# Side-chain replacements in a minibinder against anaerobic ribonucleoside-triphosphate reductase-activating protein

Target sequence (the activating protein, or possibly one domain of it): MRYHQYYPVDIVNGPGTRCTLFVSGCVHECPGCYNKSTWRLNSGQPFTKEMEDKIIADLNDTRIHRQGISLSGGDPLHPQNVPDILALVQRIHAECPGKDIWVWTGYRLDELNAAQMQVVNLINVLVDGKFVQDLKDPALIWRGSSNQVVHHLR

Starting minibinder, 91 residues: GSSDEANNEALELLKQLVRNYPEGMDEDEAFEKLLELAKKLDPEIAEIIVQALEHALKRHHLSPKERKILKKLLKHLRAYIKRRRDDDDDD

Predicted complex (target, then binder):
């Protein structure tokens, strides 16, 4: 997996103070999408063990209380991203007690395959659906267009 | 610790400014409160908060008032970090 940006402190992509990871790779190619540069799977930086270790350390750092992690950018549930995302969310469950996990995806919850559902079964919130420019609503919380749904899974 | 409290107080005020500017909160009052908290921050934490503010400024649905406050705060935090680095170099 590759990623474009990691924010060790983020106050705008989900509730509370969060770690936020913007992964590379998207198949949706949404017109008017904020993160067009993240669509290519080969863009950004390699997601290394050292980057994963840093995320775990930041989630556990008591100098800044984080509620959890937000996974966004391209698509965390792109099939090429799923193995690394699954490993990350499993490690958060093992090593970061009490931290929530939010995922944004352009897929719909009802179209996810078994591998994607392994990730979804370990997260708290899924925001699903493509950004649709004609349905854009700036008043929406956590989503860009009214077709997207915030699923509070656990 | 007291620096942990300052970190989380500053972030809480920043979240209020970014998400819903509190009705009745004066821009000068919010700014002065953030400056008071910034004096308690370690330079490393202040740099992380600057990165969070830079990311928040890229949000396209910030009001002009919210954007003005965050830009003013960024300018002062960067100056604070520079002063702390210069002071640390002085023996």
């Amino acid at each position: 997996m590759r990623y474009h940006q990691y924010y060790p402190v983020d106050i705008v992509n989900g509730p509370g103070t969060r770690c936020t990871l913007f992964v590379s790779g998207c198949v949706h190619e949404c017109p008017g999408c904020y993160n067009k540069s993240t669509w290519r799977l080969n863009s950004g930086q390699p997601f290394t063990k050292e980057m994963e270790d840093k995320i775990i350390a930041d989630l556990n750092d008591t100098r800044i209380h984080r509620q959890g992690i937000s996974l966004s950018g391209g698509d965390p549930l792109h099939p090429q991203n799923v193995p690394d995302i699954l490993a990350l969310v499993q490690r958060i469950h093992a090593e970061c007690p009490g931290k929530d996990i939010w995922v944004w995806t352009g897929y719909r919850l009802d179209e996810l395959n078994a591998a994607q559902m392994q990730v979804v079964n370990l997260i708290n919130v899924l925001v699903d659906g493509k950004f649709v420019q004609d349905l854009k609503d700036p008043a929406l919380i956590w989503r860009g267009s009214s077709n997207q749904v915030v699923h509070h899974l656990r | 610790g007291s620096s942990d409290e300052a970190n989380n107080e500053a972030l809480e005020l920043l979240k209020q400014l970014v998400r819903n500017y509190p009705e009745g909160m004066d821009e000068d009052e919010a700014f002065e409160k953030l400056l008071e908290l910034a004096k308690k921050l370690d330079p490393e934490i202040a740099e992380i908060i600057v990165q969070a503010l830079e990311h928040a400024l890229k949000r396209h649905h910030l009001s002009p008032k919210e954007r003005k406050i965050l830009k003013k705060l960024l300018k002062h935090l960067r100056a604070y970090i520079k002063r702390r680095r210069d002071d640390d170099d002085d023996d």

The site comprised the target's Tyr7–Thr17 stretch, its Arg63–His65 loop, and nearby Phe22 and Trp142. The binder met it with helices 1 and 3. All structures and outcomes described here are unverified predictions from a structural model, not measurements.

Each trial modified the best design so far, called the reference, and was compared with it. Residues belong to the binder unless assigned to the target.

## The target's Val9 and Arg63–His65 loop

Given p.Ile45Val in trial 1, the binder was predicted to bind worse. Ile45, in helix 3, had rested against target Arg63 and Ile64. Valine is one carbon smaller and may have underfilled that space, although the variant could not be placed reliably on the target.

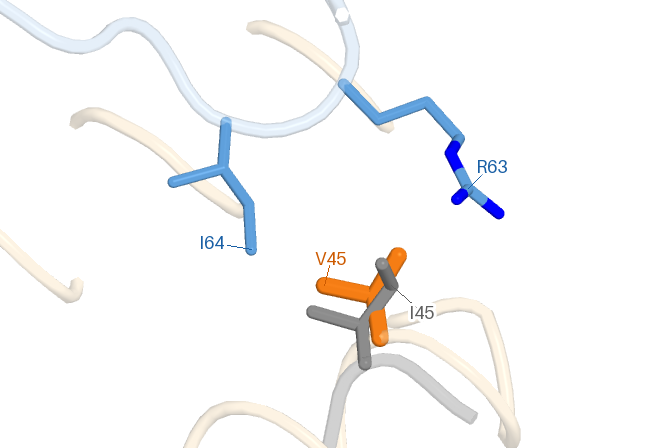
The p.Ile45Val replacement, with the old side chain gray, the new one orange, and target Arg63 and Ile64 blue. Each close-up shows one of several predicted models, with close polar atoms joined by dashes; the discussion ignores those that don't recur across predictions.

Trial 2 assessed p.Asn8Val with p.Leu11Lys, both in helix 1; the verdict was a large predicted loss. Asn8 had hydrogen-bonded to the backbone of target His65, while Leu11 had covered target Val9 and Ile64. No dependable binding geometry emerged. Removing the amide or putting a charge into a hydrophobic contact could each have been responsible.

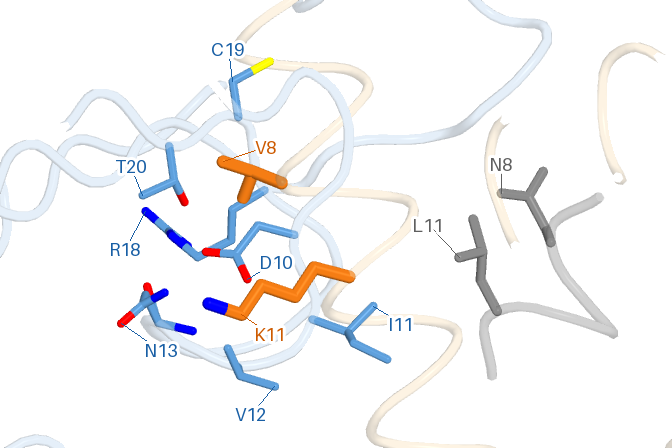
The p.Asn8Val and p.Leu11Lys variant, overlaid on the earlier pose, with target residues including Asp10–Asn13.

With p.Ile48Leu and p.His60Ala in trial 3, the reference was predicted to be outperformed, and both replacements were kept. Leu48, in helix 3, retained isoleucine's contact with target Val9 and added target Pro8, perhaps because leucine branches farther from the backbone. Loop residue Ala60 grazed target Tyr34, whereas histidine had lacked a stable partner. Gln51 also met target Tyr7, while Arg19 lost its bond to target Ile11. Neither replacement could be credited alone.

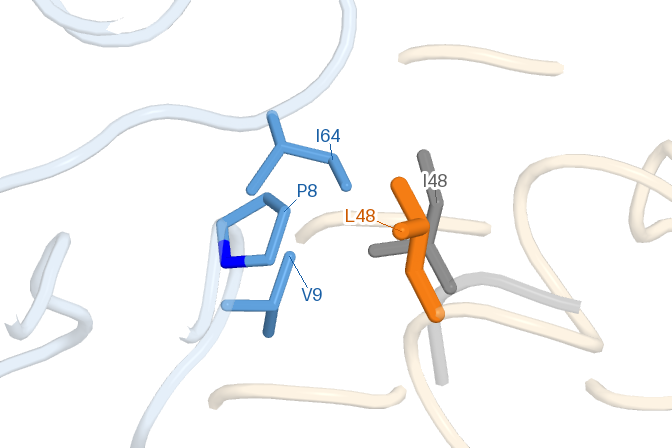
The p.Ile48Leu replacement beside target Pro8, Val9 and Ile64.

Given p.Asn8Asp and p.Leu14Tyr in trial 4, the binder was expected to bind far worse. Asp8 preserved the bond to target His65, and Tyr14, like leucine, only brushed target Ile11 from helix 1. Lys15 lost its bond to target Thr17, and Gln51 left target Tyr7. Added charge or bulk may have mattered, but the local contacts explained little.

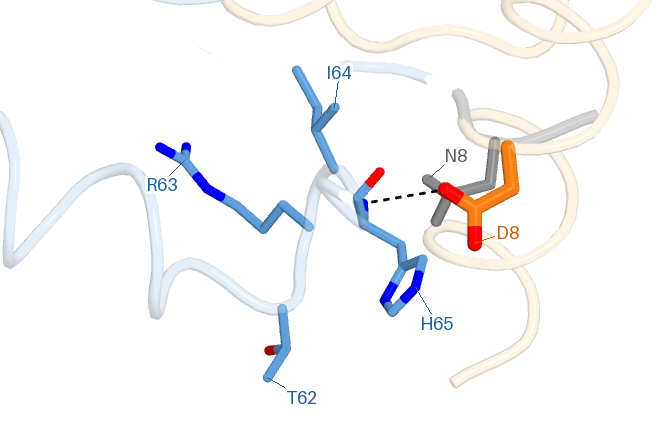
The p.Asn8Asp replacement beside target Thr62–His65.

Trial 5 assessed p.Asp42Glu; the verdict was a predicted gain, and the variant became the reference. In this binder loop, aspartate had made no lasting contact, whereas the longer glutamate just reached target Arg63, suggesting a favorable charge attraction. Elsewhere, Arg19 gained backbone hydrogen bonds to target Ile11 and Gly16 and contact with target Pro15.

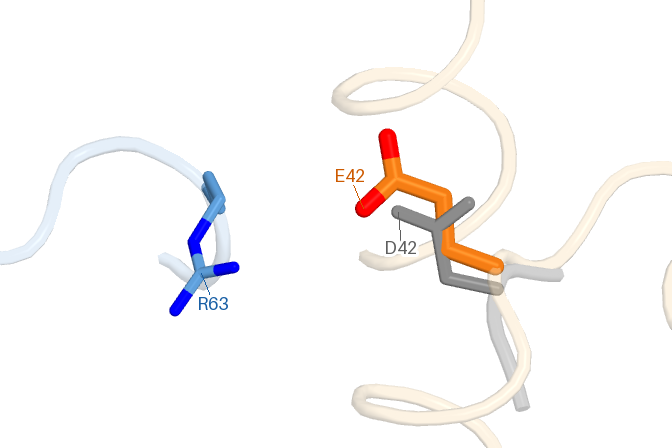
The p.Asp42Glu replacement beside target Arg63.

## The target's Val9–Thr17 stretch

With p.Arg19Lys and p.Ala60Glu in trial 6, the reference remained the better predicted binder. From helix 1, Arg19 had hydrogen-bonded to the target backbone at Ile11, Gly14 and Gly16 and leaned on target Pro15 and Trp142. Lysine, lacking arginine's flat array of hydrogen-bond donors, only skimmed target Ile11 and Trp142. Glu60 gained packing against target Val12 as Arg59 lost it.

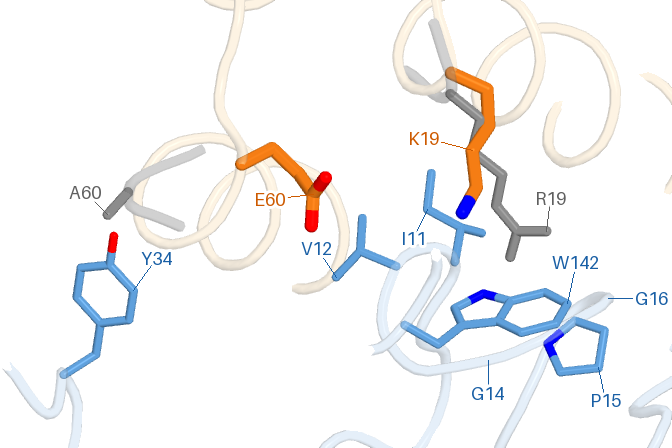
The p.Arg19Lys and p.Ala60Glu replacements with target residues including Ile11, Val12, Tyr34 and Trp142.

Given p.Lys15Ser and p.Arg59Tyr in trial 7, the binder was predicted to bind about as well, and the reference stayed. Lys15, in helix 1, had lain against target Ile11 and Gly16 and bonded to target Thr17; serine kept only a faint contact with target Ile11. In helix 3, Tyr59 gave up arginine's bonds to target Val12 and Asn13. These interactions seemed dispensable, unless new packing of Ala60 against target Val12 compensated.

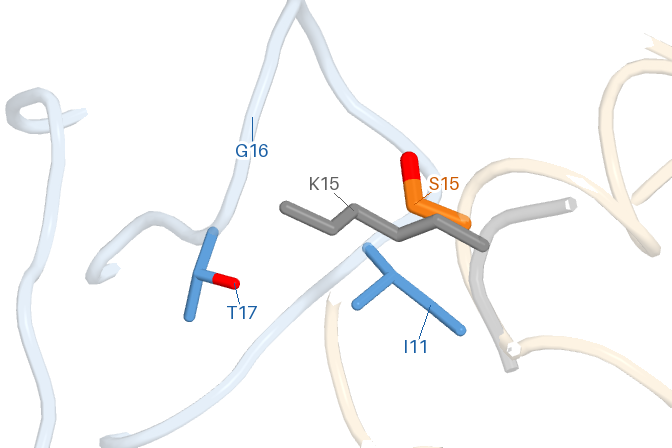
The p.Lys15Ser replacement beside target Ile11, Gly16 and Thr17.

Trial 8 assessed p.Ala52Arg with p.Ala60Leu and returned a large predicted loss. The variant had no reliable placement. Ala52, in helix 3, had sat against target Val9, probably leaving little room for arginine, though a contribution from the more peripheral Leu60 could not be excluded.

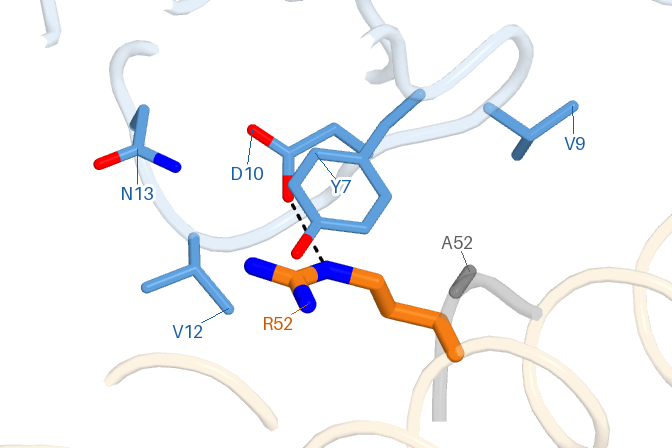
The p.Ala52Arg replacement with target residues including Tyr7, Val9 and Asp10.

With p.Arg19Leu and p.Glu44Trp in trial 9, the reference was by far the better predicted binder. Leu19, whose side chain cannot hydrogen-bond, held none of arginine's contacts. Trp44, in helix 3, covered target Arg63 and Ile64, where glutamate had only grazed the former, but Leu11 lost target Ile64. The new aromatic contact apparently did not offset these losses.

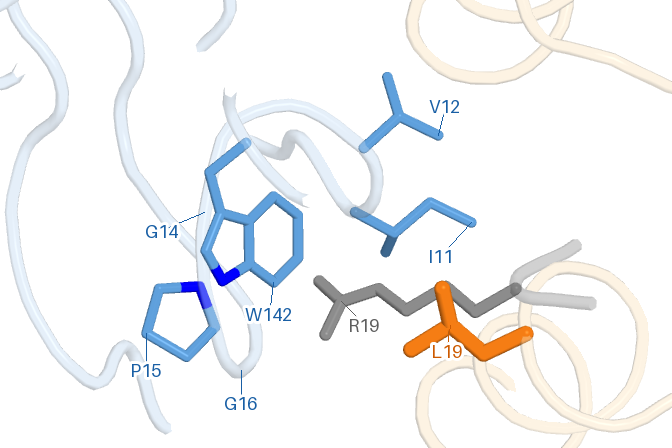
The p.Arg19Leu replacement with target residues including Ile11, Gly14–Gly16 and Trp142.

## The binding face of helix 1

Given p.Asn7Gln and p.Ala60Lys in trial 10, the binder was expected to bind far worse. Asn7 had bonded to the backbone of target Arg63; glutamine, possibly too long for that geometry, made only slight contact. Leu11 also lost target Val9, although Lys60 met target Val12 and Glu42 formed a salt bridge with target Arg63.

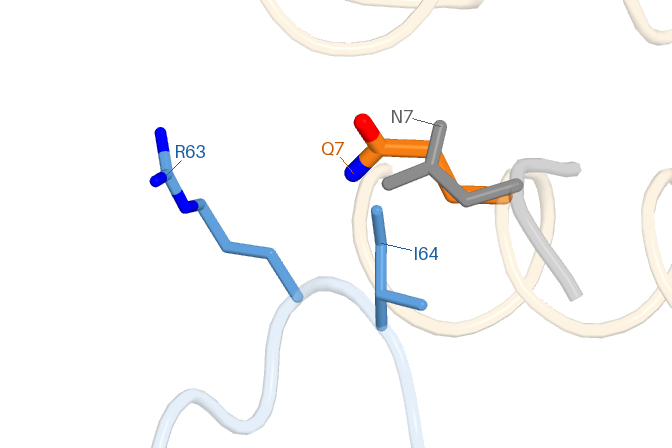
The p.Asn7Gln replacement beside target Arg63 and Ile64.

Trial 11 assessed p.Val18Met; the verdict was a predicted loss. Valine had lightly touched target Ile11 and Val12, and methionine pressed more fully against the former. However, Arg19 lost its bonds to target Ile11 and Gly14, and Leu11 left target Ile64, suggesting that the longer side chain disturbed the seating of the helix.

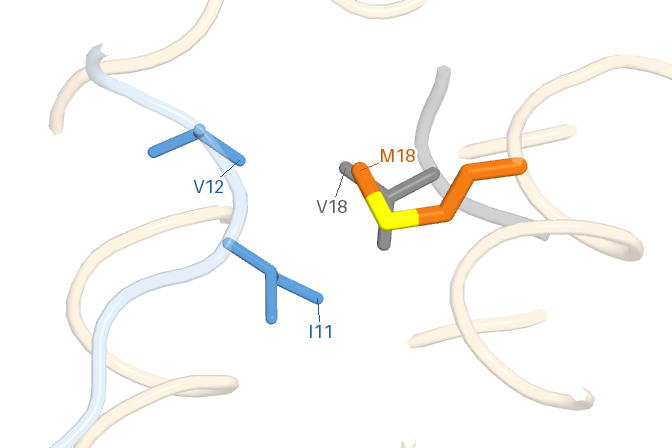
The p.Val18Met replacement beside target Ile11 and Val12.

With p.Asn8Val and p.Leu14Arg in trial 12, the reference was predicted to remain much the stronger binder. The variant's position on the target was uncertain. Valine could not reproduce the bond from Asn8 to target His65, and arginine brought charge where Leu14 had brushed target Ile11. Their effects could not be separated.

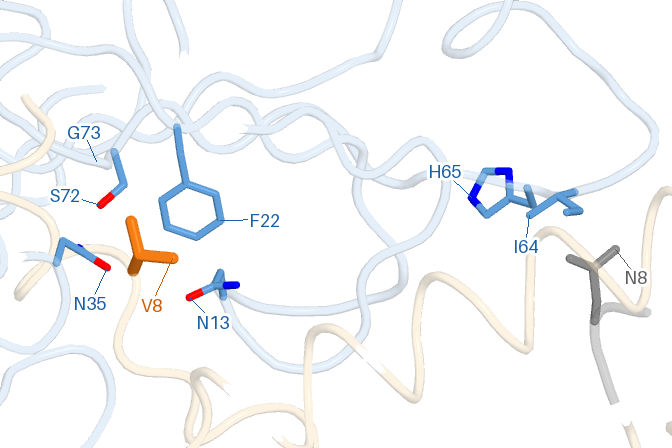
The p.Asn8Val replacement, overlaid on the earlier pose, with target residues including Ile64 and His65.

Given p.Lys15Val in trial 13, the binder was predicted to bind much as before, and the replacement was not kept. Valine preserved the packing against target Ile11 and Gly16 without bonding to target Thr17, again suggesting that this bond contributed little.

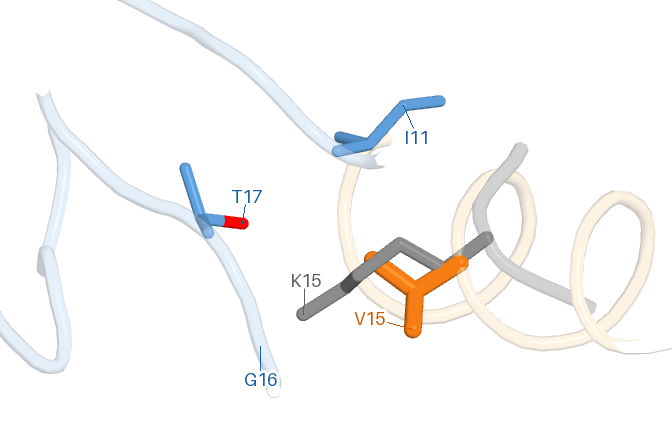
The p.Lys15Val replacement beside target Ile11, Gly16 and Thr17.

## Contacts across helices 1 and 3

Trial 14 assessed p.His55Arg and returned a large predicted loss. His55, in helix 3, had hydrogen-bonded to target Tyr7 and Asn13 while nestling against target Tyr7, Val12 and Phe22. Arginine retained only the packing with target Tyr7. The compact ring probably combined shape and polarity in a way that the flexible chain could not.

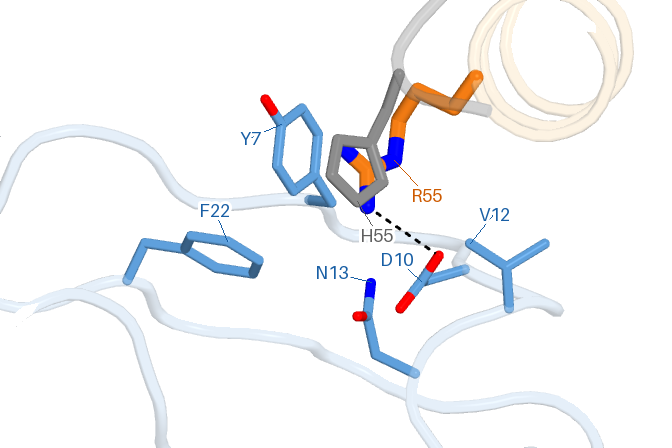
The p.His55Arg replacement with target residues including Tyr7, Asn13 and Phe22.

With p.Asn7Arg in trial 15, the reference stayed far ahead in predicted binding. No trustworthy bound arrangement was found. This single replacement supported the inference from trial 10 that a short amide suited the backbone of target Arg63; repulsion between the arginines may have added to the cost.

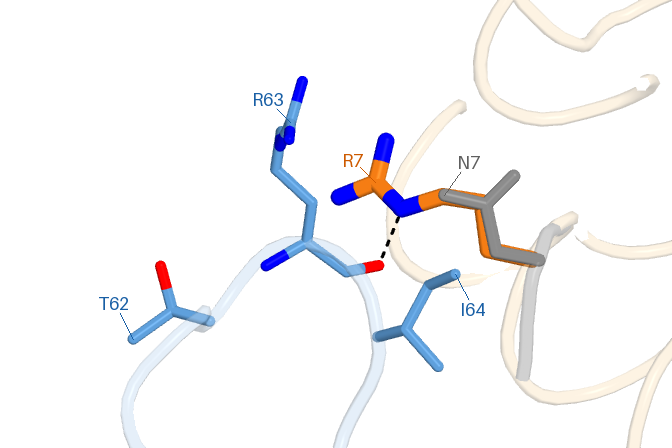
The p.Asn7Arg replacement beside target Thr62, Arg63 and Ile64.

Given p.Leu14Tyr and p.Leu48Ile in trial 16, the binder was expected to bind far worse. The variant gave up the leucine spanning target Pro8 and Val9 and could not be positioned with confidence. Because the starting design had accommodated Ile48, suspicion fell on the bulky Tyr14 near target Ile11, but it was never tested alone.

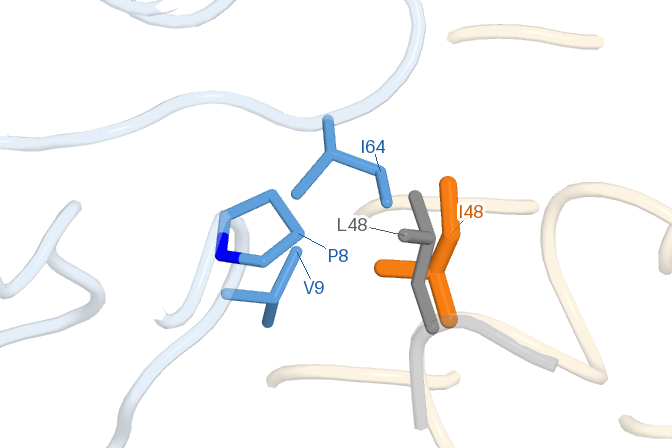
The p.Leu48Ile replacement beside target Pro8, Val9 and Ile64.

Trial 17 assessed p.Lys15Ile with p.Arg59Lys; the verdict was a predicted gain, and both were carried forward. Ile15 kept the contacts with target Ile11 and Gly16 but not the bond to target Thr17. Lys59 exchanged arginine's hydrogen bonds for glancing contacts with target Val12, Tyr34 and Asn35, and Arg19 lost target Pro15 and Gly16. Isoleucine may have suited the nonpolar patch, but the contacts did not explain the gain.

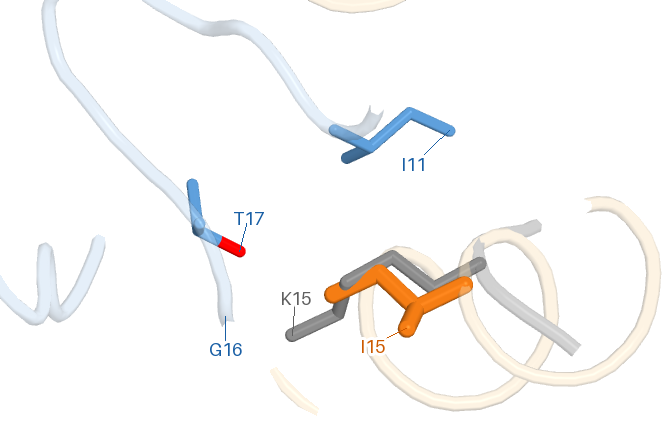
The p.Lys15Ile replacement beside target Ile11, Gly16 and Thr17.

With p.Val18Met and p.His55Arg in trial 18, the reference remained the better predicted binder. Met18 again lay against target Ile11, while Arg55 lost histidine's bonds to target Tyr7 and Asn13 and its contact with target Phe22. Each replacement had also been unfavorable alone.

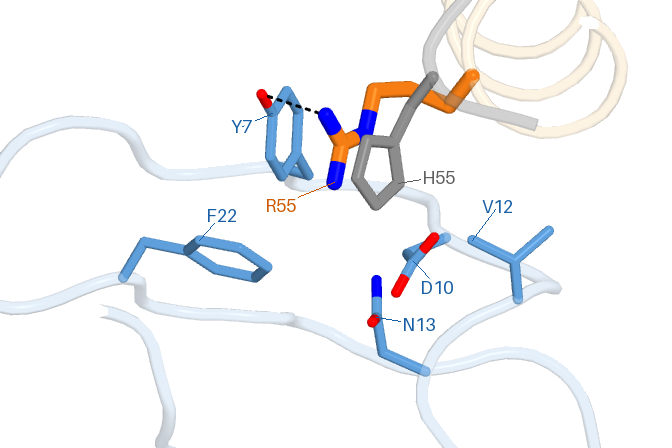
The p.His55Arg replacement with target residues including Tyr7, Asn13 and Phe22.

## The complete interface

The best design came from trial 17 and was predicted to bind far better than the start, with a confidently modelled interface. It carried p.Lys15Ile, p.Asp42Glu, p.Ile48Leu, p.Arg59Lys and p.His60Ala.

Final sequence: GSSDEANNEALELLIQLVRNYPEGMDEDEAFEKLLELAKKLEPEIAELIVQALEHALKKAHLSPKERKILKKLLKHLRAYIKRRRDDDDDD

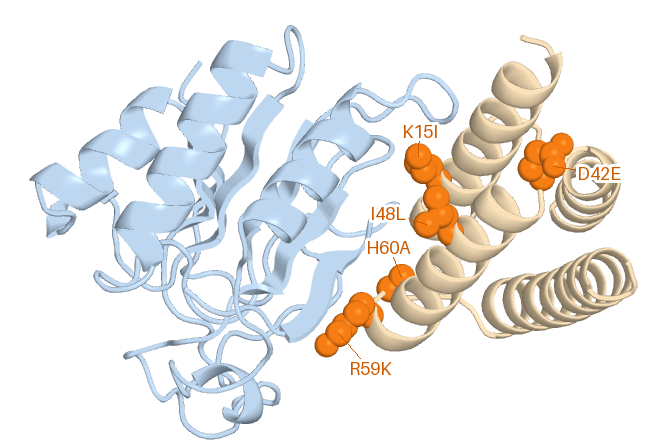
The final complex, with the target pale blue, the binder pale orange, and side chains differing from the start as orange spheres.

The predictions favored a closely fitted hydrophobic center: Leu11, Ile45, Leu48 and a small Ala52 over target Pro8, Val9 and Ile64, with Ile15 against target Ile11. Around it, they favored short amides at Asn7 and Asn8 for the target's Arg63–His65 backbone, acidic Glu42 and Glu44 near target Arg63, and the His55 ring among target Tyr7, Asn13 and Phe22. Designs retaining Arg19 fared better, although its backbone bonds came and went and only its packing against target Trp142 persisted in the final model.

Positions 15 and 59 tolerated variety. Single replacements argued against shortening Ile45, enlarging Val18 to methionine, or placing arginine at 7 or 55. Less directly, paired replacements argued against substituting Asn8 or Arg19 and against adding charge or bulk at 11, 14 or 52.